Biochemist: The target is a winged helix-turn-helix transcriptional regulator from Streptomyces: MDTDFIRETLDLVGDKWSMLVIGALANGDARYSDLDTTIPALSRRTLTLTLKRLQRSGFVERTSYPEVAPRVEDSLTALGTSLLSAIQHLAAWSSDHHTEVRRQQDRYDRSAPHSTRRA

The starting binder is a nanobody: QVQLQESGGGLVQAGGSLRLSCAASERTLGSSVLGWFRQAPGREREFLAQINWKTGKTYYAESVKDRTTISRDNAKNTVYLEMNNLNADDTGIYFCAAYRWIVGDGLILEEYWGQGTQVTVSS

Where is the site?

Structural biologist: It is mostly helical, taking in the target's Lys16 to Asn27, Thr38 and Ile39, and a long stretch from Thr81 to His97. Numbering runs sequentially along each chain, without an antibody scheme. All the structures and outcomes here are computed, not measured. The starting nanobody has no reliable modelled pose.

Biochemist: Is Y99F, in CDR3, a predicted improvement over the starting design?

Structural biologist: Yes, a large one. A convincing pose appears, with the binder's Phe99 resting against the target's Gln88. The swap removes only a hydroxyl, so I infer that this spot suits an aromatic ring but has no room or partner for a polar tip. This mutant becomes the running best.

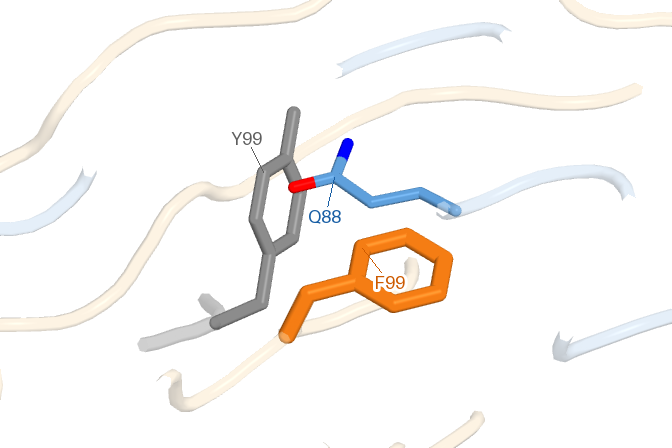
Y99F beside the target's Gln88, with the old side chain in gray, the new one in orange and the target's residues in blue. Dashes in these pictures mark polar contacts in a single prediction; the discussion ignores those that don't recur across predictions.

Biochemist: What would you anticipate for binding from L107N, also in CDR3?

Structural biologist: A steep predicted decline. The binder's Leu107 lies against the target's Met19. Asparagine reaches both Met19 and Leu20, but elsewhere the binder's Val103 loses the target's Ile39, and its Leu109 loses Ala91. An amide is probably a poor match for these greasy neighbours, even though it touches more of them. Leucine stays.

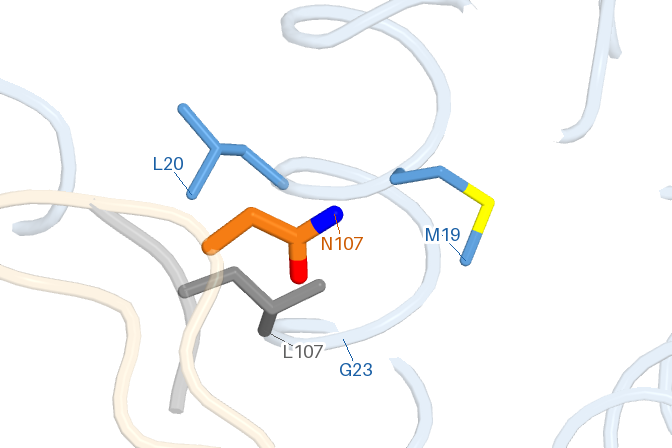
L107N with the target's Met19, Leu20 and Gly23.

Biochemist: Can V103I, in the same loop, be regarded as beneficial for engaging the target?

Structural biologist: No, it is predicted to be very detrimental. The binder's Val103 nestles among the target's Leu20, Gly23, Ala24, Thr38 and Ile39. With isoleucine, the model no longer places the nanobody with any certainty. Both side chains are hydrophobic and branched, so the likely trouble is one extra carbon in an already snug hollow.

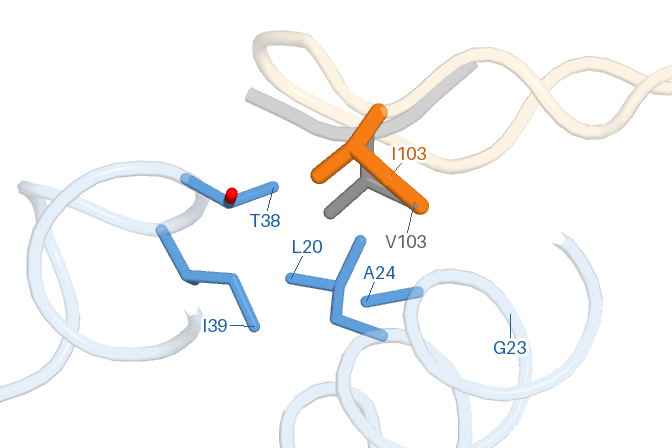
V103I with the target's Leu20, Gly23, Ala24, Thr38 and Ile39.

Biochemist: True or false: compared with the running best, S31R in CDR1 changes predicted binding very little.

Structural biologist: True. The binder's Ser31 touches the target's Asn27, and arginine does the same without finding a new partner. That suggests an exposed position where a long side chain can extend into solvent. The running best keeps serine.

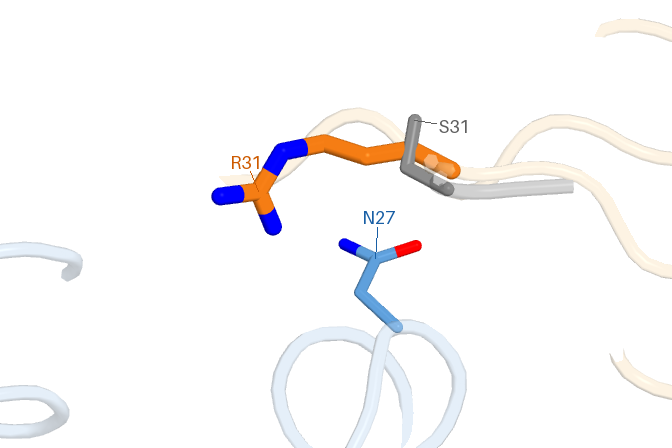
S31R beside the target's Asn27.

Biochemist: Is Y59R, in CDR2, an improvement over the running best?

Structural biologist: No, the prediction is a big step backward. The binder's Tyr59 lies across the target's Thr81, Ser82 and Ser85, and with arginine there is no trustworthy pose. A flat ring can cover small helical side chains like these, which a flexible, charged chain presumably does less well.

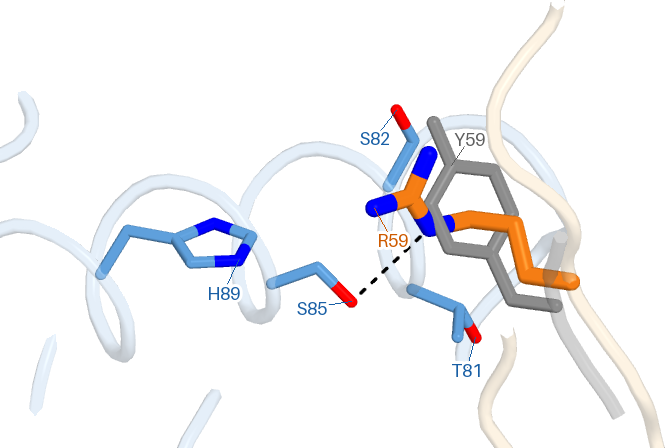
Y59R with the target's Thr81, Ser82, Ser85 and His89.

Biochemist: What outcome would you expect from S31D?

Structural biologist: A decline in predicted binding. Aspartate at this binder position touches the target's Asn27 just as serine does, so the contacts don't explain it. Since arginine is tolerated, negative charge may be the problem, perhaps because the target's Asp29 is close by. Serine stays.

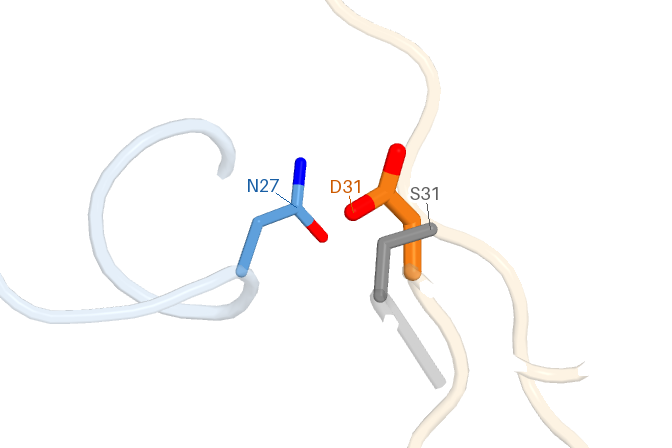
S31D beside the target's Asn27.

Biochemist: Would you call E111T, toward the end of CDR3, beneficial?

Structural biologist: Yes, it is predicted to help. The binder's Glu111 donates no charge-matched contact but does hydrogen-bond to the target's Ser95, whereas threonine gives up that bond and only grazes Ala91. The contacts alone don't account for a gain. My inference is that holding a carboxylate beside the target's Ala91 and Ala92 costs more than the bond returns. Thr111 joins Phe99 in the running best.

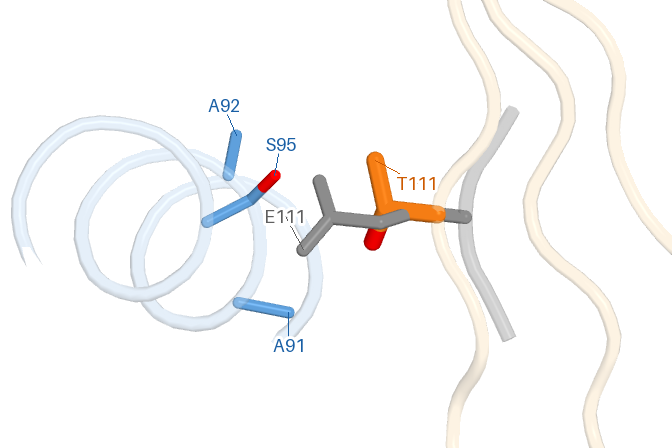
E111T with the target's Ala91, Ala92 and Ser95.

Biochemist: True or false: F99I makes little difference to modelled binding.

Structural biologist: False; it deteriorates sharply. Isoleucine hardly reaches the target's Gln88, where the binder's Phe99 packs. The binder's Val33 also loses Gln88, its Gln50 loses a hydrogen bond to Ser85, and its Trp101 comes off Met19. A new hydrogen bond from the backbone of the binder's Asp105 to the target's Lys16 doesn't compensate. Being hydrophobic seems insufficient here, and the ring may help seat its neighbours.

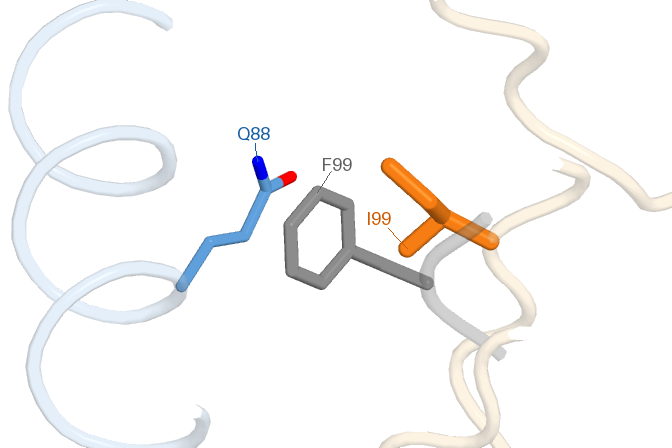
F99I beside the target's Gln88.

Biochemist: Does F99Y improve on the running best, now that Thr111 is present?

Structural biologist: No, it is a major step backward in the prediction. Restoring the binder's original tyrosine leaves the pose unresolved again, in place of a ring packed on the target's Gln88. The hydroxyl appears unwelcome with either glutamate or threonine at 111, so Phe99 stays.

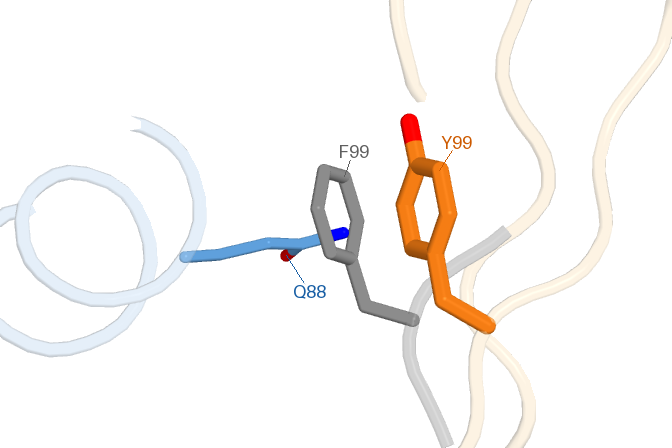
F99Y beside the target's Gln88.

Biochemist: If you put G106N into CDR3, what would you anticipate?

Structural biologist: Essentially no change in predicted binding. The binder's Gly106 brushes the target's Leu20, and asparagine brushes both Leu20 and Lys16. The backbone of the binder's Asp105 gains a hydrogen bond to Lys16, with no evident benefit. This looks like the rim of the interface, with room for a side chain but little to gain from this one. Glycine is retained.

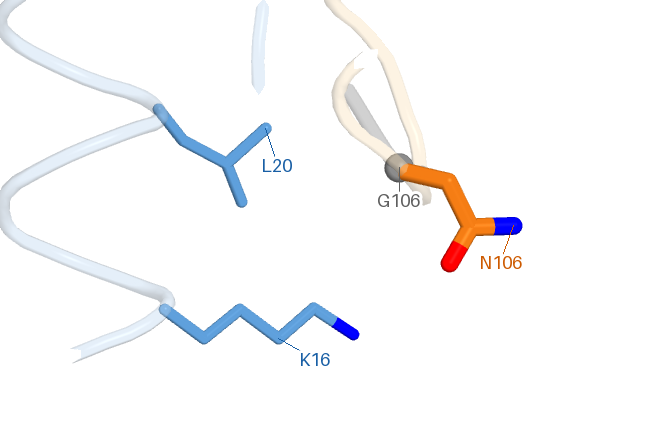
G106N with the target's Lys16 and Leu20.

Biochemist: Can L109Y, further along CDR3, be counted as beneficial?

Structural biologist: No, it is computed to be highly detrimental. The binder's Leu109 sits against the target's Gln88 and Ala91, and with tyrosine the model finds no dependable arrangement. A long, rigid ring with a polar end probably cannot fit where a compact aliphatic group does.

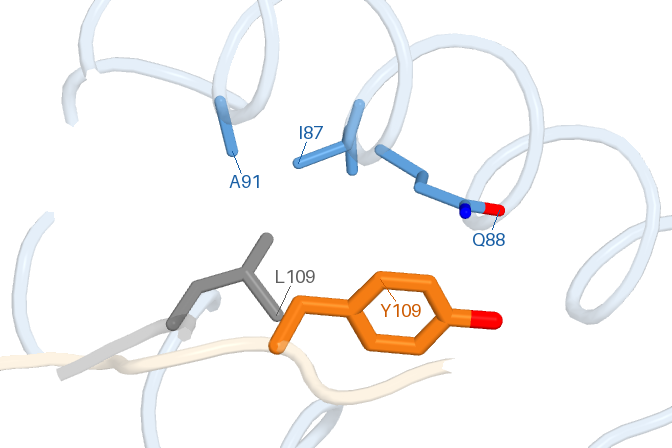
L109Y with the target's Ile87, Gln88 and Ala91.

Biochemist: True or false: L109K leaves predicted binding much as it is.

Structural biologist: False; it falls a long way. Lysine keeps the contact with the target's Gln88 but loses Ala91, and the pose shifts. The binder gains hydrogen bonds from Asn52 to the target's Asn27 backbone and from Lys57 to Ser75, and its Leu107 meets Gly23. However, its Val33 leaves Gln88, and its Gln50 loses hydrogen bonds to both Ser85 and Gln88. Taken with tyrosine, this suggests that position 109 needs a modestly sized, nonpolar side chain, and leucine stays.

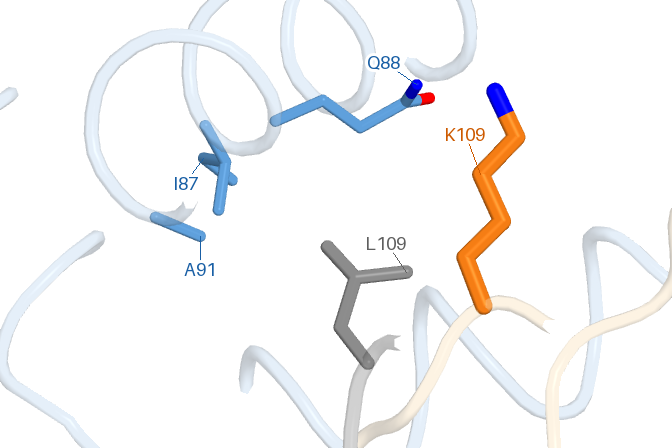
L109K with the target's Ile87, Gln88 and Ala91.

Biochemist: Is W101P, in CDR3, an improvement over the running best?

Structural biologist: No, it is a severe predicted setback. The binder's Trp101 bridges two target helices, touching Met19, Gly23 and Ala26 on one and Leu84, Ile87 and Gln88 on the other. It also hydrogen-bonds to Gln88 and, through its backbone, to Asn27. With proline, no credible pose remains. Proline removes both the indole and the backbone NH while constraining the loop, and any of these could contribute.

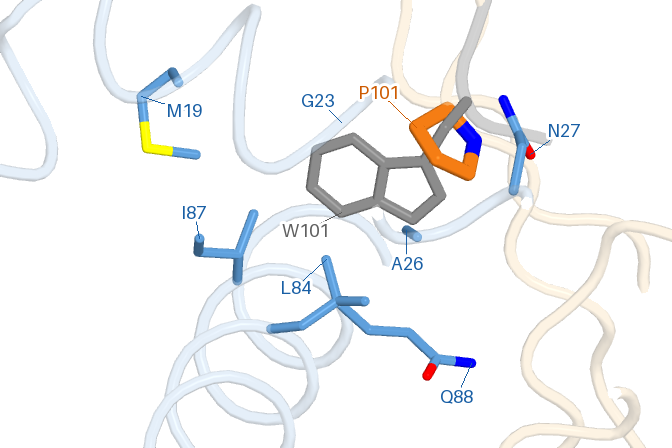
W101P with the target's Met19, Gly23, Ala26, Asn27, Leu84, Ile87 and Gln88.

Biochemist: What would you expect of V103P?

Structural biologist: A large decline in modelled binding. Proline keeps only the target's Thr38, giving up the contacts that the binder's Val103 makes with Leu20, Gly23, Ala24 and Ile39. It is close to valine in size but differs in shape and restricts the backbone. Since isoleucine also fares badly, this hollow seems to demand a close fit, and valine stays.

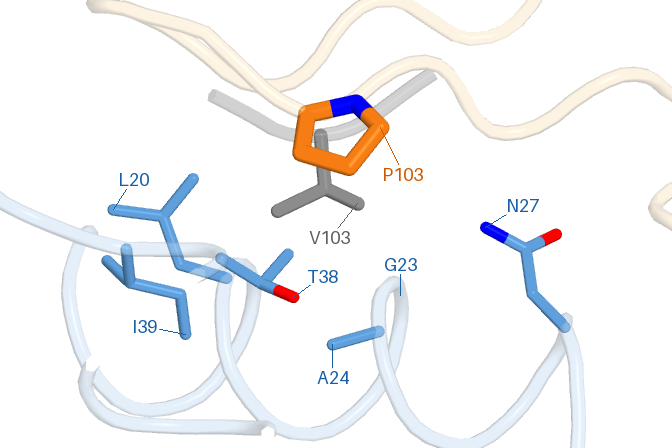
V103P with the target's Leu20, Gly23, Ala24, Asn27, Thr38 and Ile39.

Biochemist: Can T111L be regarded as beneficial for engaging the target?

Structural biologist: Yes, the prediction says it is. Where the binder's Thr111 only skims the target's Ala91, leucine packs against Ala92. The binder's Leu109 loses its contact with Gln88, yet the mutant comes out ahead and becomes the running best. The progression from glutamate to threonine to leucine suggests that this alanine-rich surface prefers a nonpolar partner.

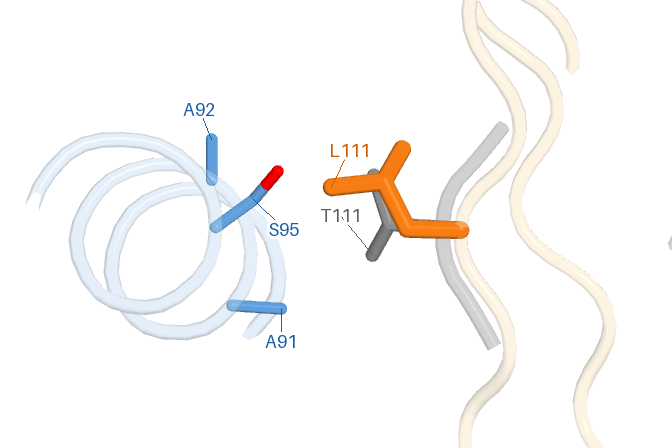
T111L with the target's Ala91, Ala92 and Ser95.

Biochemist: Which design is best overall?

Structural biologist: The one carrying Y99F/E111L, which has a confident modelled interface and is predicted to bind far better than the start: QVQLQESGGGLVQAGGSLRLSCAASERTLGSSVLGWFRQAPGREREFLAQINWKTGKTYYAESVKDRTTISRDNAKNTVYLEMNNLNADDTGIYFCAAFRWIVGDGLILELYWGQGTQVTVSS

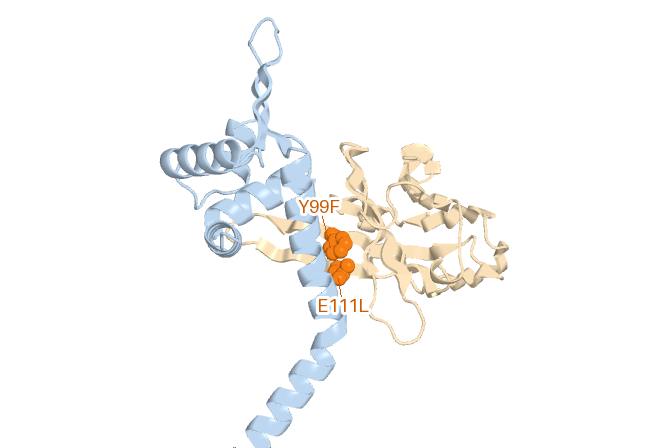
The whole final complex, with the target in pale blue, the binder in pale orange and the side chains that differ from the start as orange spheres.

Biochemist: So what does this target want from a binder?

Structural biologist: The predictions favor a closely fitted, hydrophobic CDR3. That means tryptophan at 101 spanning the two helices, valine at 103 in the hollow by the target's Leu20 and Ile39, and phenylalanine at 99 against Gln88. Leucines at 107, 109 and 111 cover the target's Met19, Ala91 and Ala92 respectively, and in CDR2 a tyrosine at 59 covers Ser82 and Ser85.

Other modelled contacts surround this core, though no swap tests them. The binder's Gln50 hydrogen-bonds to the target's Ser85 and Gln88, its Ser32 to Asn27, and its Asn52 to the Ala26 backbone. The framework takes part too, with Phe37 and Trp113 on the target's Ala92, Phe47 on His89, and Arg45 in a salt bridge with Asp96.

The predictions argue against tyrosine or isoleucine at binder position 99, proline at 101 or 103, extra bulk at 103, polar or charged groups at 107, 109 and 111, arginine at 59 and aspartate at 31. Arginine at 31 and asparagine at 106 are tolerated but add nothing. Across these mutants, the predictions favor well-fitted nonpolar packing over an additional hydrogen bond.